The binder covers a surface of the bacterial endoribonuclease YoeB that is built mostly from loops, with some strand residues alongside. Aromatic rings and a proline lie exposed there among acidic side chains. The binder is a nanobody, whose three variable loops are called CDR1, CDR2 and CDR3.

Target sequence: MYLVKFARQAAKDARRLKSAGLDKKAKVLVAVVSKDPFGYPPAFEPLVGSLQGMYSRRINRQHRFVYEVIEGELEEGGVAYEGIVRVLSMWTHYESF

Starting binder: EVQLVESGGGLVQPGGSLRLSCAASRFTFRRFWSYWVRQAPGKGLEWVSEIKPKDGSTKYPDSVKGRFTISRDNAKNTLYLQMNSLRPEDTAVYYCAAGGMRAHELLGGNFAYRGQGTLVTVSS

The two are predicted to dock like this:
Amino acid sequence: MYLVKFARQAAKDARRLKSAGLDKKAKVLVAVVSKDPFGYPPAFEPLVGSLQGMYSRRINRQHRFVYEVIEGELEEGGVAYEGIVRVLSMWTHYESF
Amino acid sequence: EVQLVESGGGLVQPGGSLRLSCAASRFTFRRFWSYWVRQAPGKGLEWVSEIKPKDGSTKYPDSVKGRFTISRDNAKNTLYLQMNSLRPEDTAVYYCAAGGMRAHELLGGNFAYRGQGTLVTVSS
Repeated sequence: MYLVKFARQAAKDARRLKSAGLDKKAKVLVAVVSKDPFGYPPAFEPLVGSLQGMYSRRINRQHRFVYEVIEGELEEGGVAYEGIVRVLSMWTHYESF
Repeated sequence: EVQLVESGGGLVQPGGSLRLSCAASRFTFRRFWSYWVRQAPGKGLEWVSEIKPKDGSTKYPDSVKGRFTISRDNAKNTLYLQMNSLRPEDTAVYYCAAGGMRAHELLGGNFAYRGQGTLVTVSS
């Protein structure tokens, strides 16, 4: 099990997703990556280039759930984790439709 | 930083066999879908095998089913392709690849991790 943390941008994105009615999909993806950052289904895409080491899952056609995985056992609040999943963003900027 | 290196290609007669190997560095096959894909001269990429991360179940397109076998050795962090009953149309550059979905979902897409390829030529 992985401890899920949200970067500042991802926390802002979470509020946008709730306003757009997409927050349930994002919650499903959080549960997926908490159990297994590389779990399938749903599909994920490893990112390349300057984003190598990061992963992307679809929220919908426009928005992506982007995260990184930091391996290493840790304990927080008396719970043991295998590592951290850090959610970096969940809202794409091209949504100027 | 992630590297996949294929080996085992060469010239073989029709009906012959070859075994391809793929060694990975800074990457672990166990957590990803893994594939062999090929590119015949002047053609696009075609997947020829996939292996699921955890349980290691495999799939093949009809063109190679029964002749090709993908396998993975997690201890050696190595992916293999056993190719039997080779035909001239199997001539291609073969790439080891990995990703986060089944191979058929990657139709027209990019494989995230792909090696440099190894050439297999099937000819008299």

All structures and binding outcomes here are computer predictions, not measurements. Numbering runs sequentially along each chain and follows no antibody scheme. Residues belong to the binder unless marked as the target's. Each variant is made from, and compared with, the reference: the best design so far, initially the starting binder.

## Variant 1

Once valine is in place of Trp33 and isoleucine in place of Ala112, predicted affinity is far lower. In the reference, Trp33 of CDR1 rests against target Tyr40, and Ala112 of CDR3 against target Pro46. The variant has no reliable modelled position, and either the lost ring or the added bulk could be responsible.

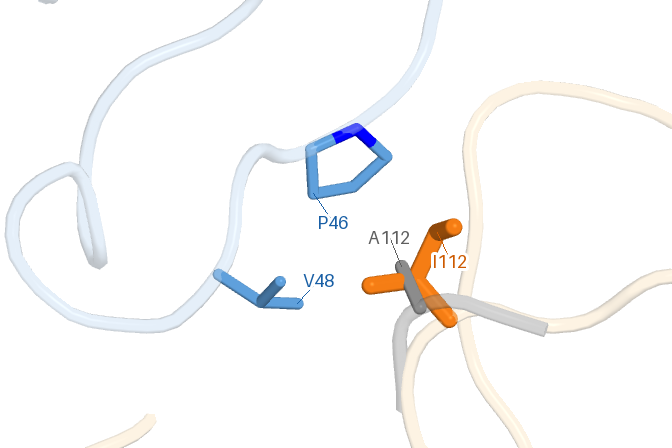
Isoleucine in place of Ala112, with the old side chain gray, the new one orange, and target Pro46 and Val48 blue. Here and below, any dashes link polar atoms that lie close in one sampled model; the discussion ignores those that don't recur across predictions.

## Variant 2

Threonine in place of Met101 yields a binder predicted to grip far less firmly. Met101, in CDR3, lies against target Ala43 and Glu45. The new complex is uncertain, but a short, branched threonine probably cannot match methionine's flexible reach.

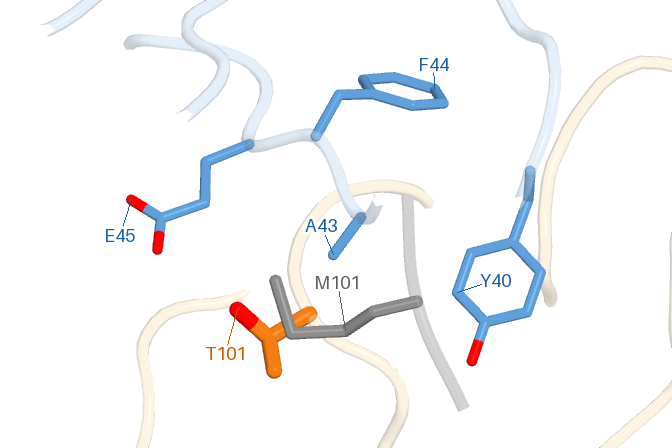
Threonine in place of Met101, overlaid on the reference pose, with target Ala43 and Glu45.

## Variant 3

Consider tyrosine in place of Gly100 and alanine in place of Glu105, both in CDR3. Computed affinity is sharply lowered. Gly100 makes a backbone-to-backbone hydrogen bond with target Phe44, while Glu105 touches and hydrogen-bonds to target Tyr40. No dependable arrangement emerges. Tyrosine may crowd the first bond, and alanine cannot form the second.

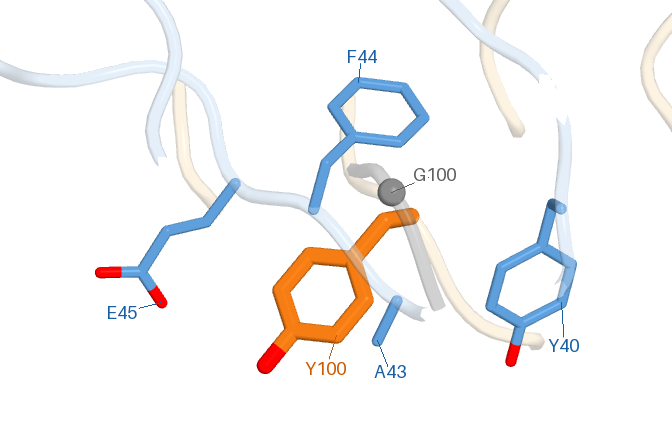
Tyrosine in place of Gly100, with target Ala43, Phe44 and Glu45.

## Variant 4

The model estimates that tryptophan in place of Arg31 and tyrosine in place of Trp33 greatly diminish binding. Arg31, in CDR1, hydrogen-bonds to target Tyr2, leans on target Phe38 and forms a salt bridge with target Glu71. Tryptophan cannot supply that charge, but with paired substitutions and unresolved contacts, the cause stays open.

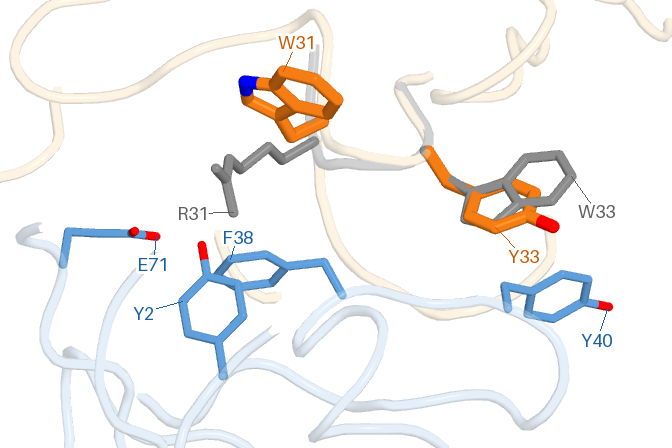
Tryptophan in place of Arg31 and tyrosine in place of Trp33, overlaid on the reference pose, with target Tyr2, Phe38, Tyr40 and Glu71.

## Variant 5

With valine in place of Gly100 and phenylalanine in place of Arg102, the target is expected to find this binder a much looser partner. Its placement is unclear. Branched valine may disturb the backbone bond to target Phe44, or phenylalanine may fit poorly where Arg102 meets target Tyr40.

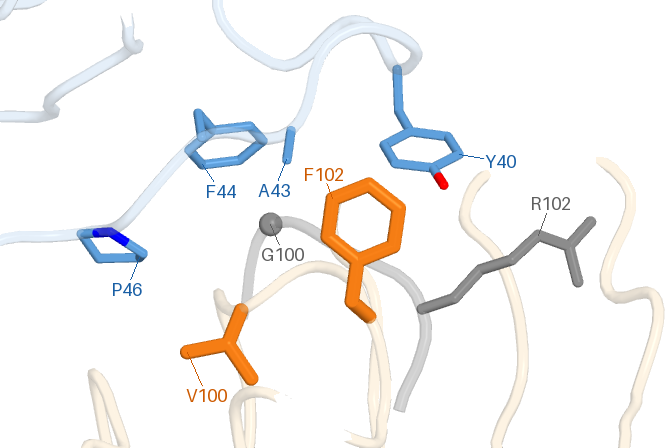
Valine in place of Gly100 and phenylalanine in place of Arg102, overlaid on the reference pose, with target Tyr40 and Phe44.

## Variant 6

Once asparagine is in place of Lys54 and phenylalanine in place of Gly100, modelled affinity is much lower. Neutral asparagine cannot keep the salt bridge from CDR2 to target Asp36, and a ring may obstruct the backbone's approach to target Phe44. No trustworthy structure distinguishes these explanations.

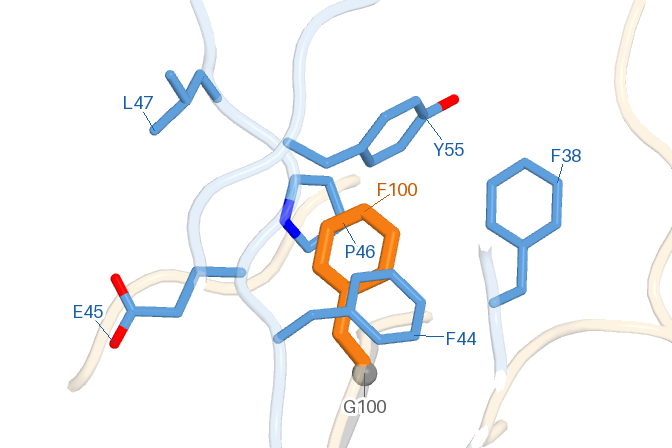
Phenylalanine in place of Gly100, overlaid on the reference pose, with target Phe44, Pro46 and Tyr55.

## Variant 7

Methionine in place of Ser34 and proline in place of Arg102 yield a binder predicted to grip more firmly. Position 34, in CDR1, has no steady target contact before or after, and Pro102 meets target Tyr40 as arginine did. Proline may stiffen CDR3, or methionine may improve internal packing. Both are carried into the new reference.

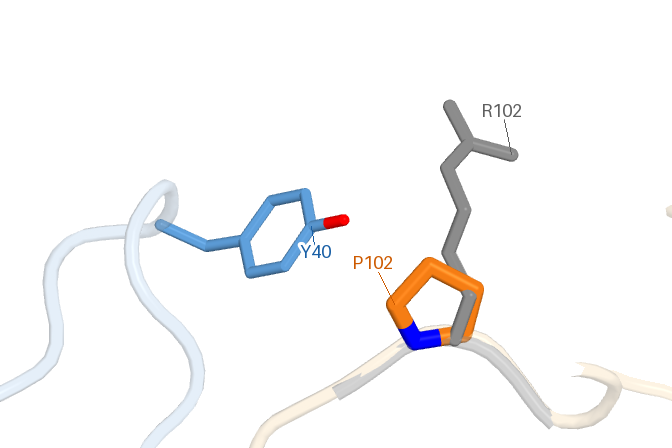
Proline in place of Arg102, with target Tyr40.

## Variant 8

Consider lysine in place of Phe32. Predicted affinity falls steeply. This CDR1 ring nestles among target Phe38, Phe44, Pro46 and Tyr55. The variant finds no convincing fit, plausibly because burying a charge in such a hydrophobic cluster is costly.

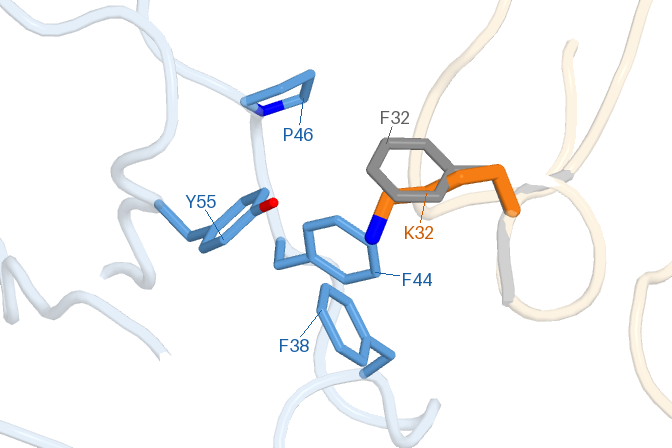
Lysine in place of Phe32, overlaid on the reference pose, with target Phe38, Phe44, Pro46 and Tyr55.

## Variant 9

By the model's estimate, tyrosine in place of Arg31 and serine in place of Phe32 severely diminish binding. In the current reference, Arg31 pairs with target Asp36 and still contacts target Tyr2 and Phe38. The variant's contacts are uncertain, but it gives up both that charge and the neighbouring hydrophobic ring.

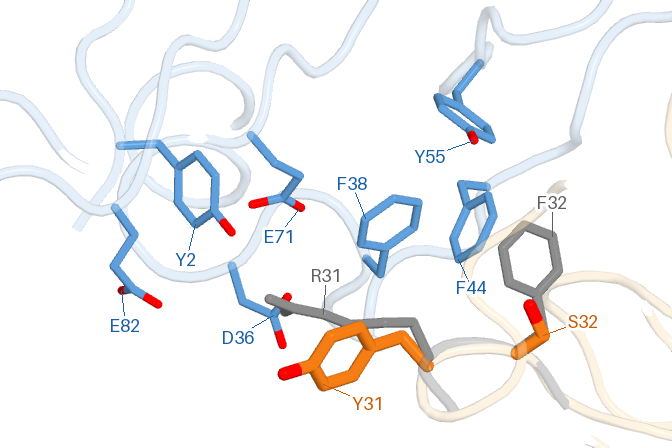
Tyrosine in place of Arg31 and serine in place of Phe32, overlaid on the reference pose, with target Tyr2, Asp36, Phe38 and Phe44.

## Variant 10

If threonine is put in place of Gly99 and asparagine in place of Gly100, the binder becomes a far looser partner in the prediction. Gly99 only grazes target Phe44 and Pro46, next to Gly100's backbone bond. No clear binding mode remains, suggesting that this stretch needs glycine's small size or backbone freedom.

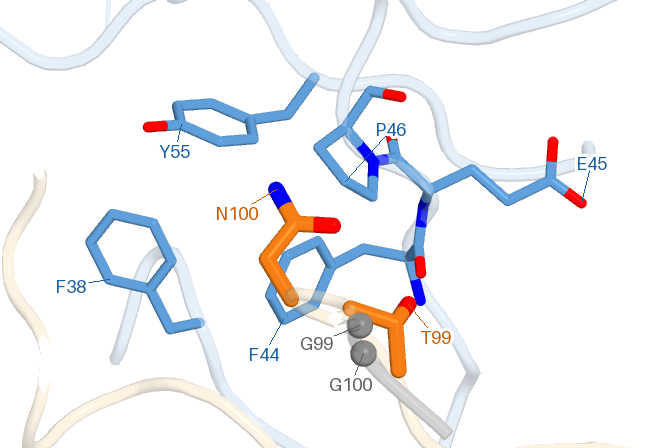
Threonine in place of Gly99 and asparagine in place of Gly100, overlaid on the reference pose, with target Phe44 and Pro46.

## Variant 11

With alanine in place of Gly99 and histidine in place of Glu105, expected affinity is far lower. The binder cannot be placed reliably. Even a methyl group might crowd target Phe44 and Pro46, or histidine might fail to reproduce glutamate's hydrogen bond to target Tyr40.

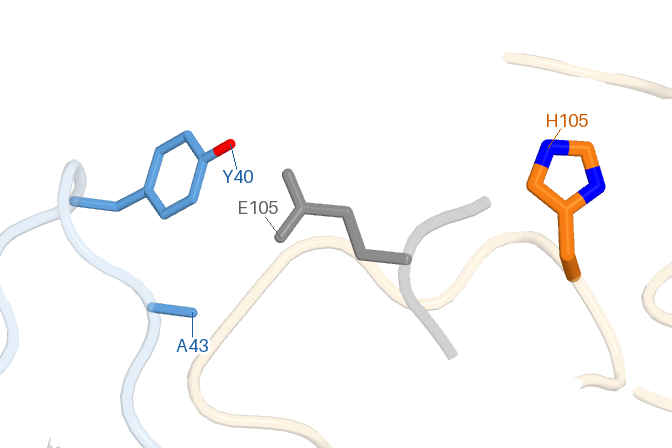
Histidine in place of Glu105, overlaid on the reference pose, with target Tyr40 and Ala43.

## Variant 12

Phenylalanine in place of Trp33 yields a firmer predicted grip. Both rings lie against target Tyr40, so the contacts alone do not explain the gain. The smaller, wholly nonpolar ring may simply fit better. This variant becomes the reference.

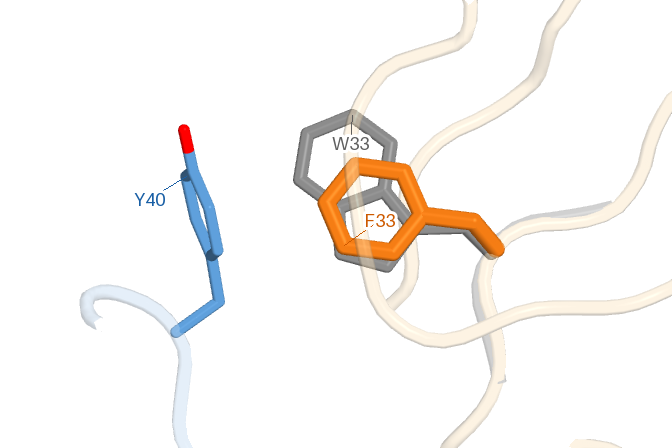
Phenylalanine in place of Trp33, with target Tyr40.

## Variant 13

Consider valine in place of Phe32 and glutamate in place of Gly100. Computed affinity is greatly lowered. Although the resulting geometry is doubtful, valine would fill less of the target's aromatic cluster, and glutamate would bring bulk and charge beside target Phe44.

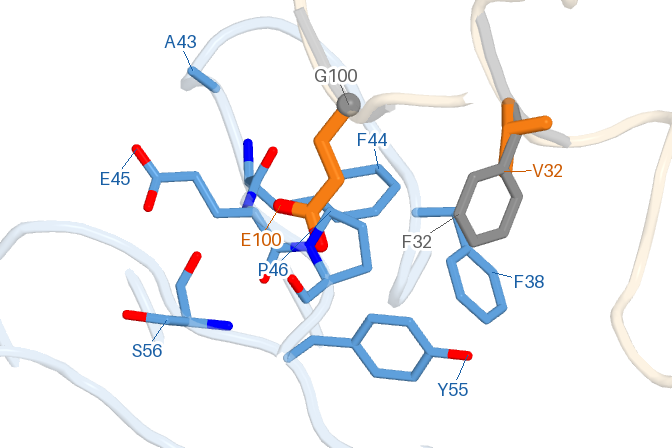
Valine in place of Phe32 and glutamate in place of Gly100, overlaid on the reference pose, with target Phe38, Phe44, Glu45 and Tyr55.

## Variant 14

The model estimates that asparagine in place of Pro102 and glutamate in place of Tyr113 strongly diminish binding. These CDR3 rings rest on target Tyr40 and Pro46, respectively. Their polar replacements may pack less well, though no credible complex shows which matters more.

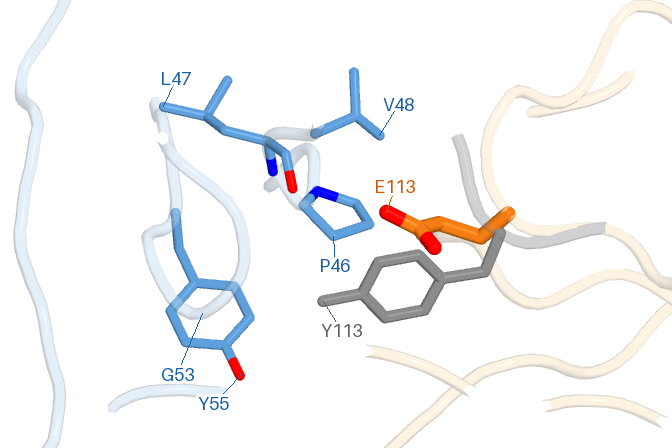
Glutamate in place of Tyr113, overlaid on the reference pose, with target Pro46, Leu47 and Val48.

## Variant 15

With lysine in place of Tyr113, the target is predicted to find the binder a looser partner. Lysine still lies on target Pro46, and Ala112 gains contact with target Val48. However, Val2 loses target Gln52, Phe32 loses target Pro46, and Lys54 loses its salt bridge to target Asp36. A substitution can thus preserve its own contact while unsettling others.

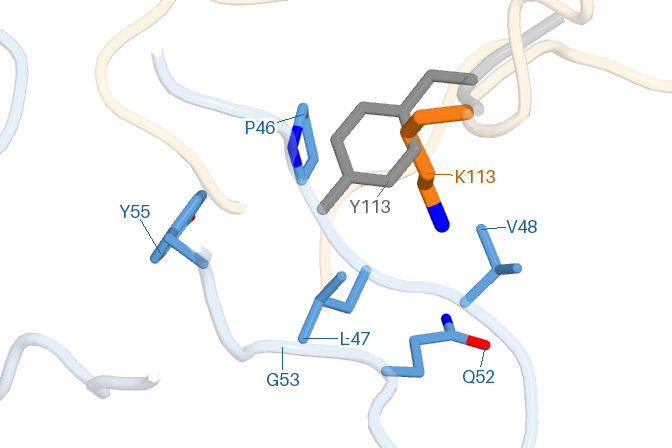
Lysine in place of Tyr113, with target Pro46, Val48 and Gln52.

## Variant 16

Once tyrosine is in place of Phe32, modelled affinity is far lower. Tyrosine keeps contact with target Pro46 and hydrogen-bonds to target Tyr55, but the packing against target Phe38, Phe44 and Tyr55 disappears. Accommodating the hydroxyl apparently costs more than the new bond returns.

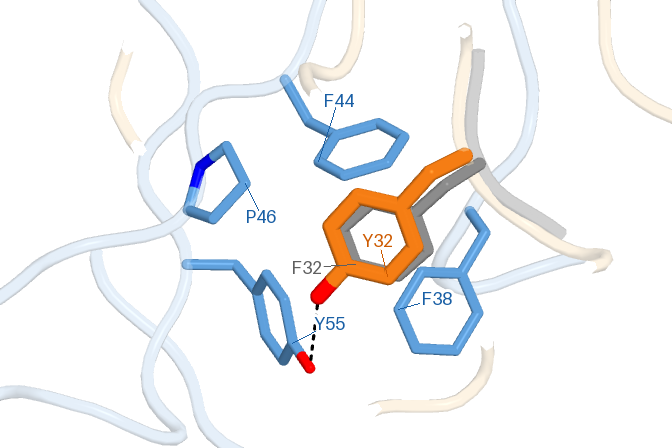
Tyrosine in place of Phe32, with target Phe38, Phe44, Pro46 and Tyr55.

## Variant 17

Valine in place of Glu105 yields a binder expected to grip less firmly. Glutamate hydrogen-bonds to target Tyr40, whereas valine merely brushes it. The lost polar contact is the likely cause.

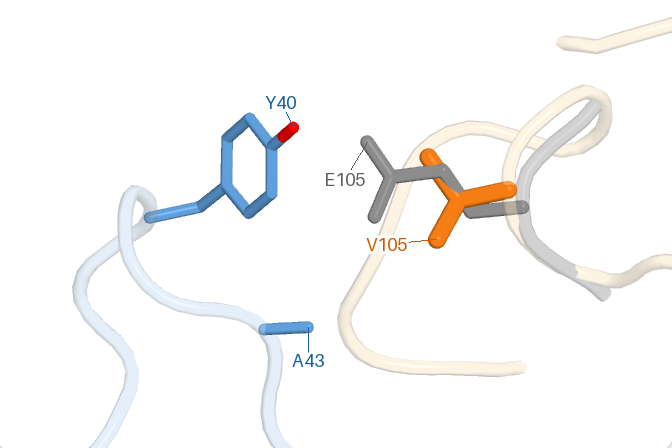
Valine in place of Glu105, with target Tyr40 and Ala43.

## Variant 18

Consider valine in place of Ala112 and arginine in place of Tyr113. Predicted affinity drops sharply. Both positions leave target Pro46, and Val2 parts from target Gln52. Arg113 gains a hydrogen bond to the backbone of target Leu47, which seems poor compensation for the lost packing.

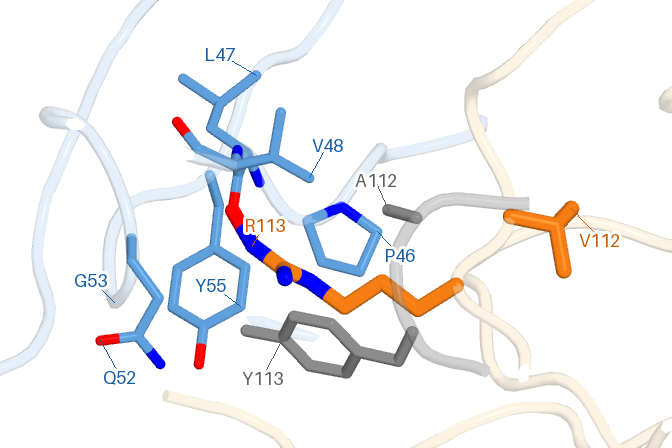
Valine in place of Ala112 and arginine in place of Tyr113, with target Pro46, Leu47 and Gln52.

## Variant 19

The model estimates that isoleucine in place of Phe29 and lysine in place of Tyr113 boost binding, and both are kept. Position 29, in CDR1, has no steady target contact with either side chain, and Lys113 stays on target Pro46. Framework residues Glu1 and Gln3 take over from Val2 at target Gln52, and Met101 gains target Tyr40, while Phe32 and Ala112 leave target Pro46.

Lysine alone was unfavorable against the same reference in variant 15, so isoleucine makes the difference here, perhaps by reshaping CDR1. Whether it would help without lysine is untested.

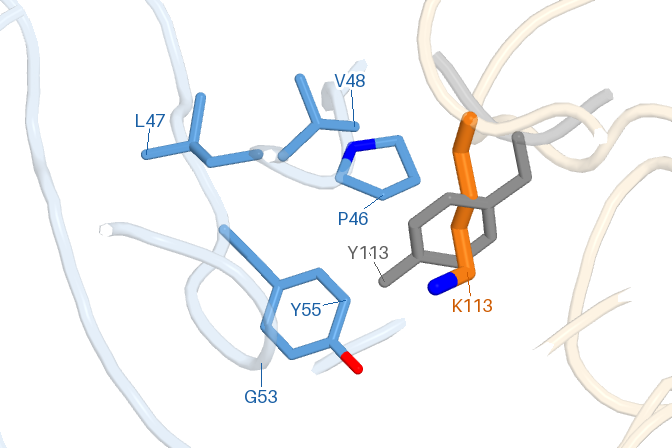
Lysine in place of Tyr113, with target Pro46, Val48 and Tyr55.

## What the target wants

Variant 19 is the best design overall, with far stronger predicted binding than the start. It carries Ile29, Phe33, Met34, Pro102 and Lys113.

Final binder: EVQLVESGGGLVQPGGSLRLSCAASRFTIRRFFMYWVRQAPGKGLEWVSEIKPKDGSTKYPDSVKGRFTISRDNAKNTLYLQMNSLRPEDTAVYYCAAGGMPAHELLGGNFAKRGQGTLVTVSS

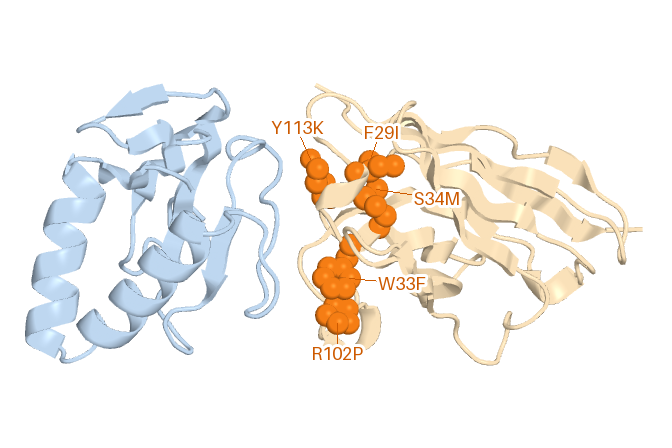
The final complex, with the target pale blue, the binder pale orange and side chains that differ from the start as orange spheres.

The predictions favor phenylalanine at position 32, against target Phe38, Phe44 and Tyr55. A charge or even an added hydroxyl there is heavily penalized. They also favor glycines at 99 and 100, where the backbone meets target Phe44. Every variant altering either fares far worse, although none tests one alone.

Around target Tyr40, the preferred set is phenylalanine over tryptophan at 33, a long methionine over threonine at 101, and a hydrogen-bonding glutamate at 105. Proline at 102 joins them, though its benefit cannot be separated from that of Met34.

Positive side chains at 31 and 54 complement target Asp36 and Glu71, but are tested only in paired substitutions. Near target Pro46 and Val48, the predictions favor a small alanine at 112 and a residue at 113 that keeps contact with the proline: tyrosine, or lysine when Ile29 accompanies it. They disfavor trading established packing for a new hydrogen bond.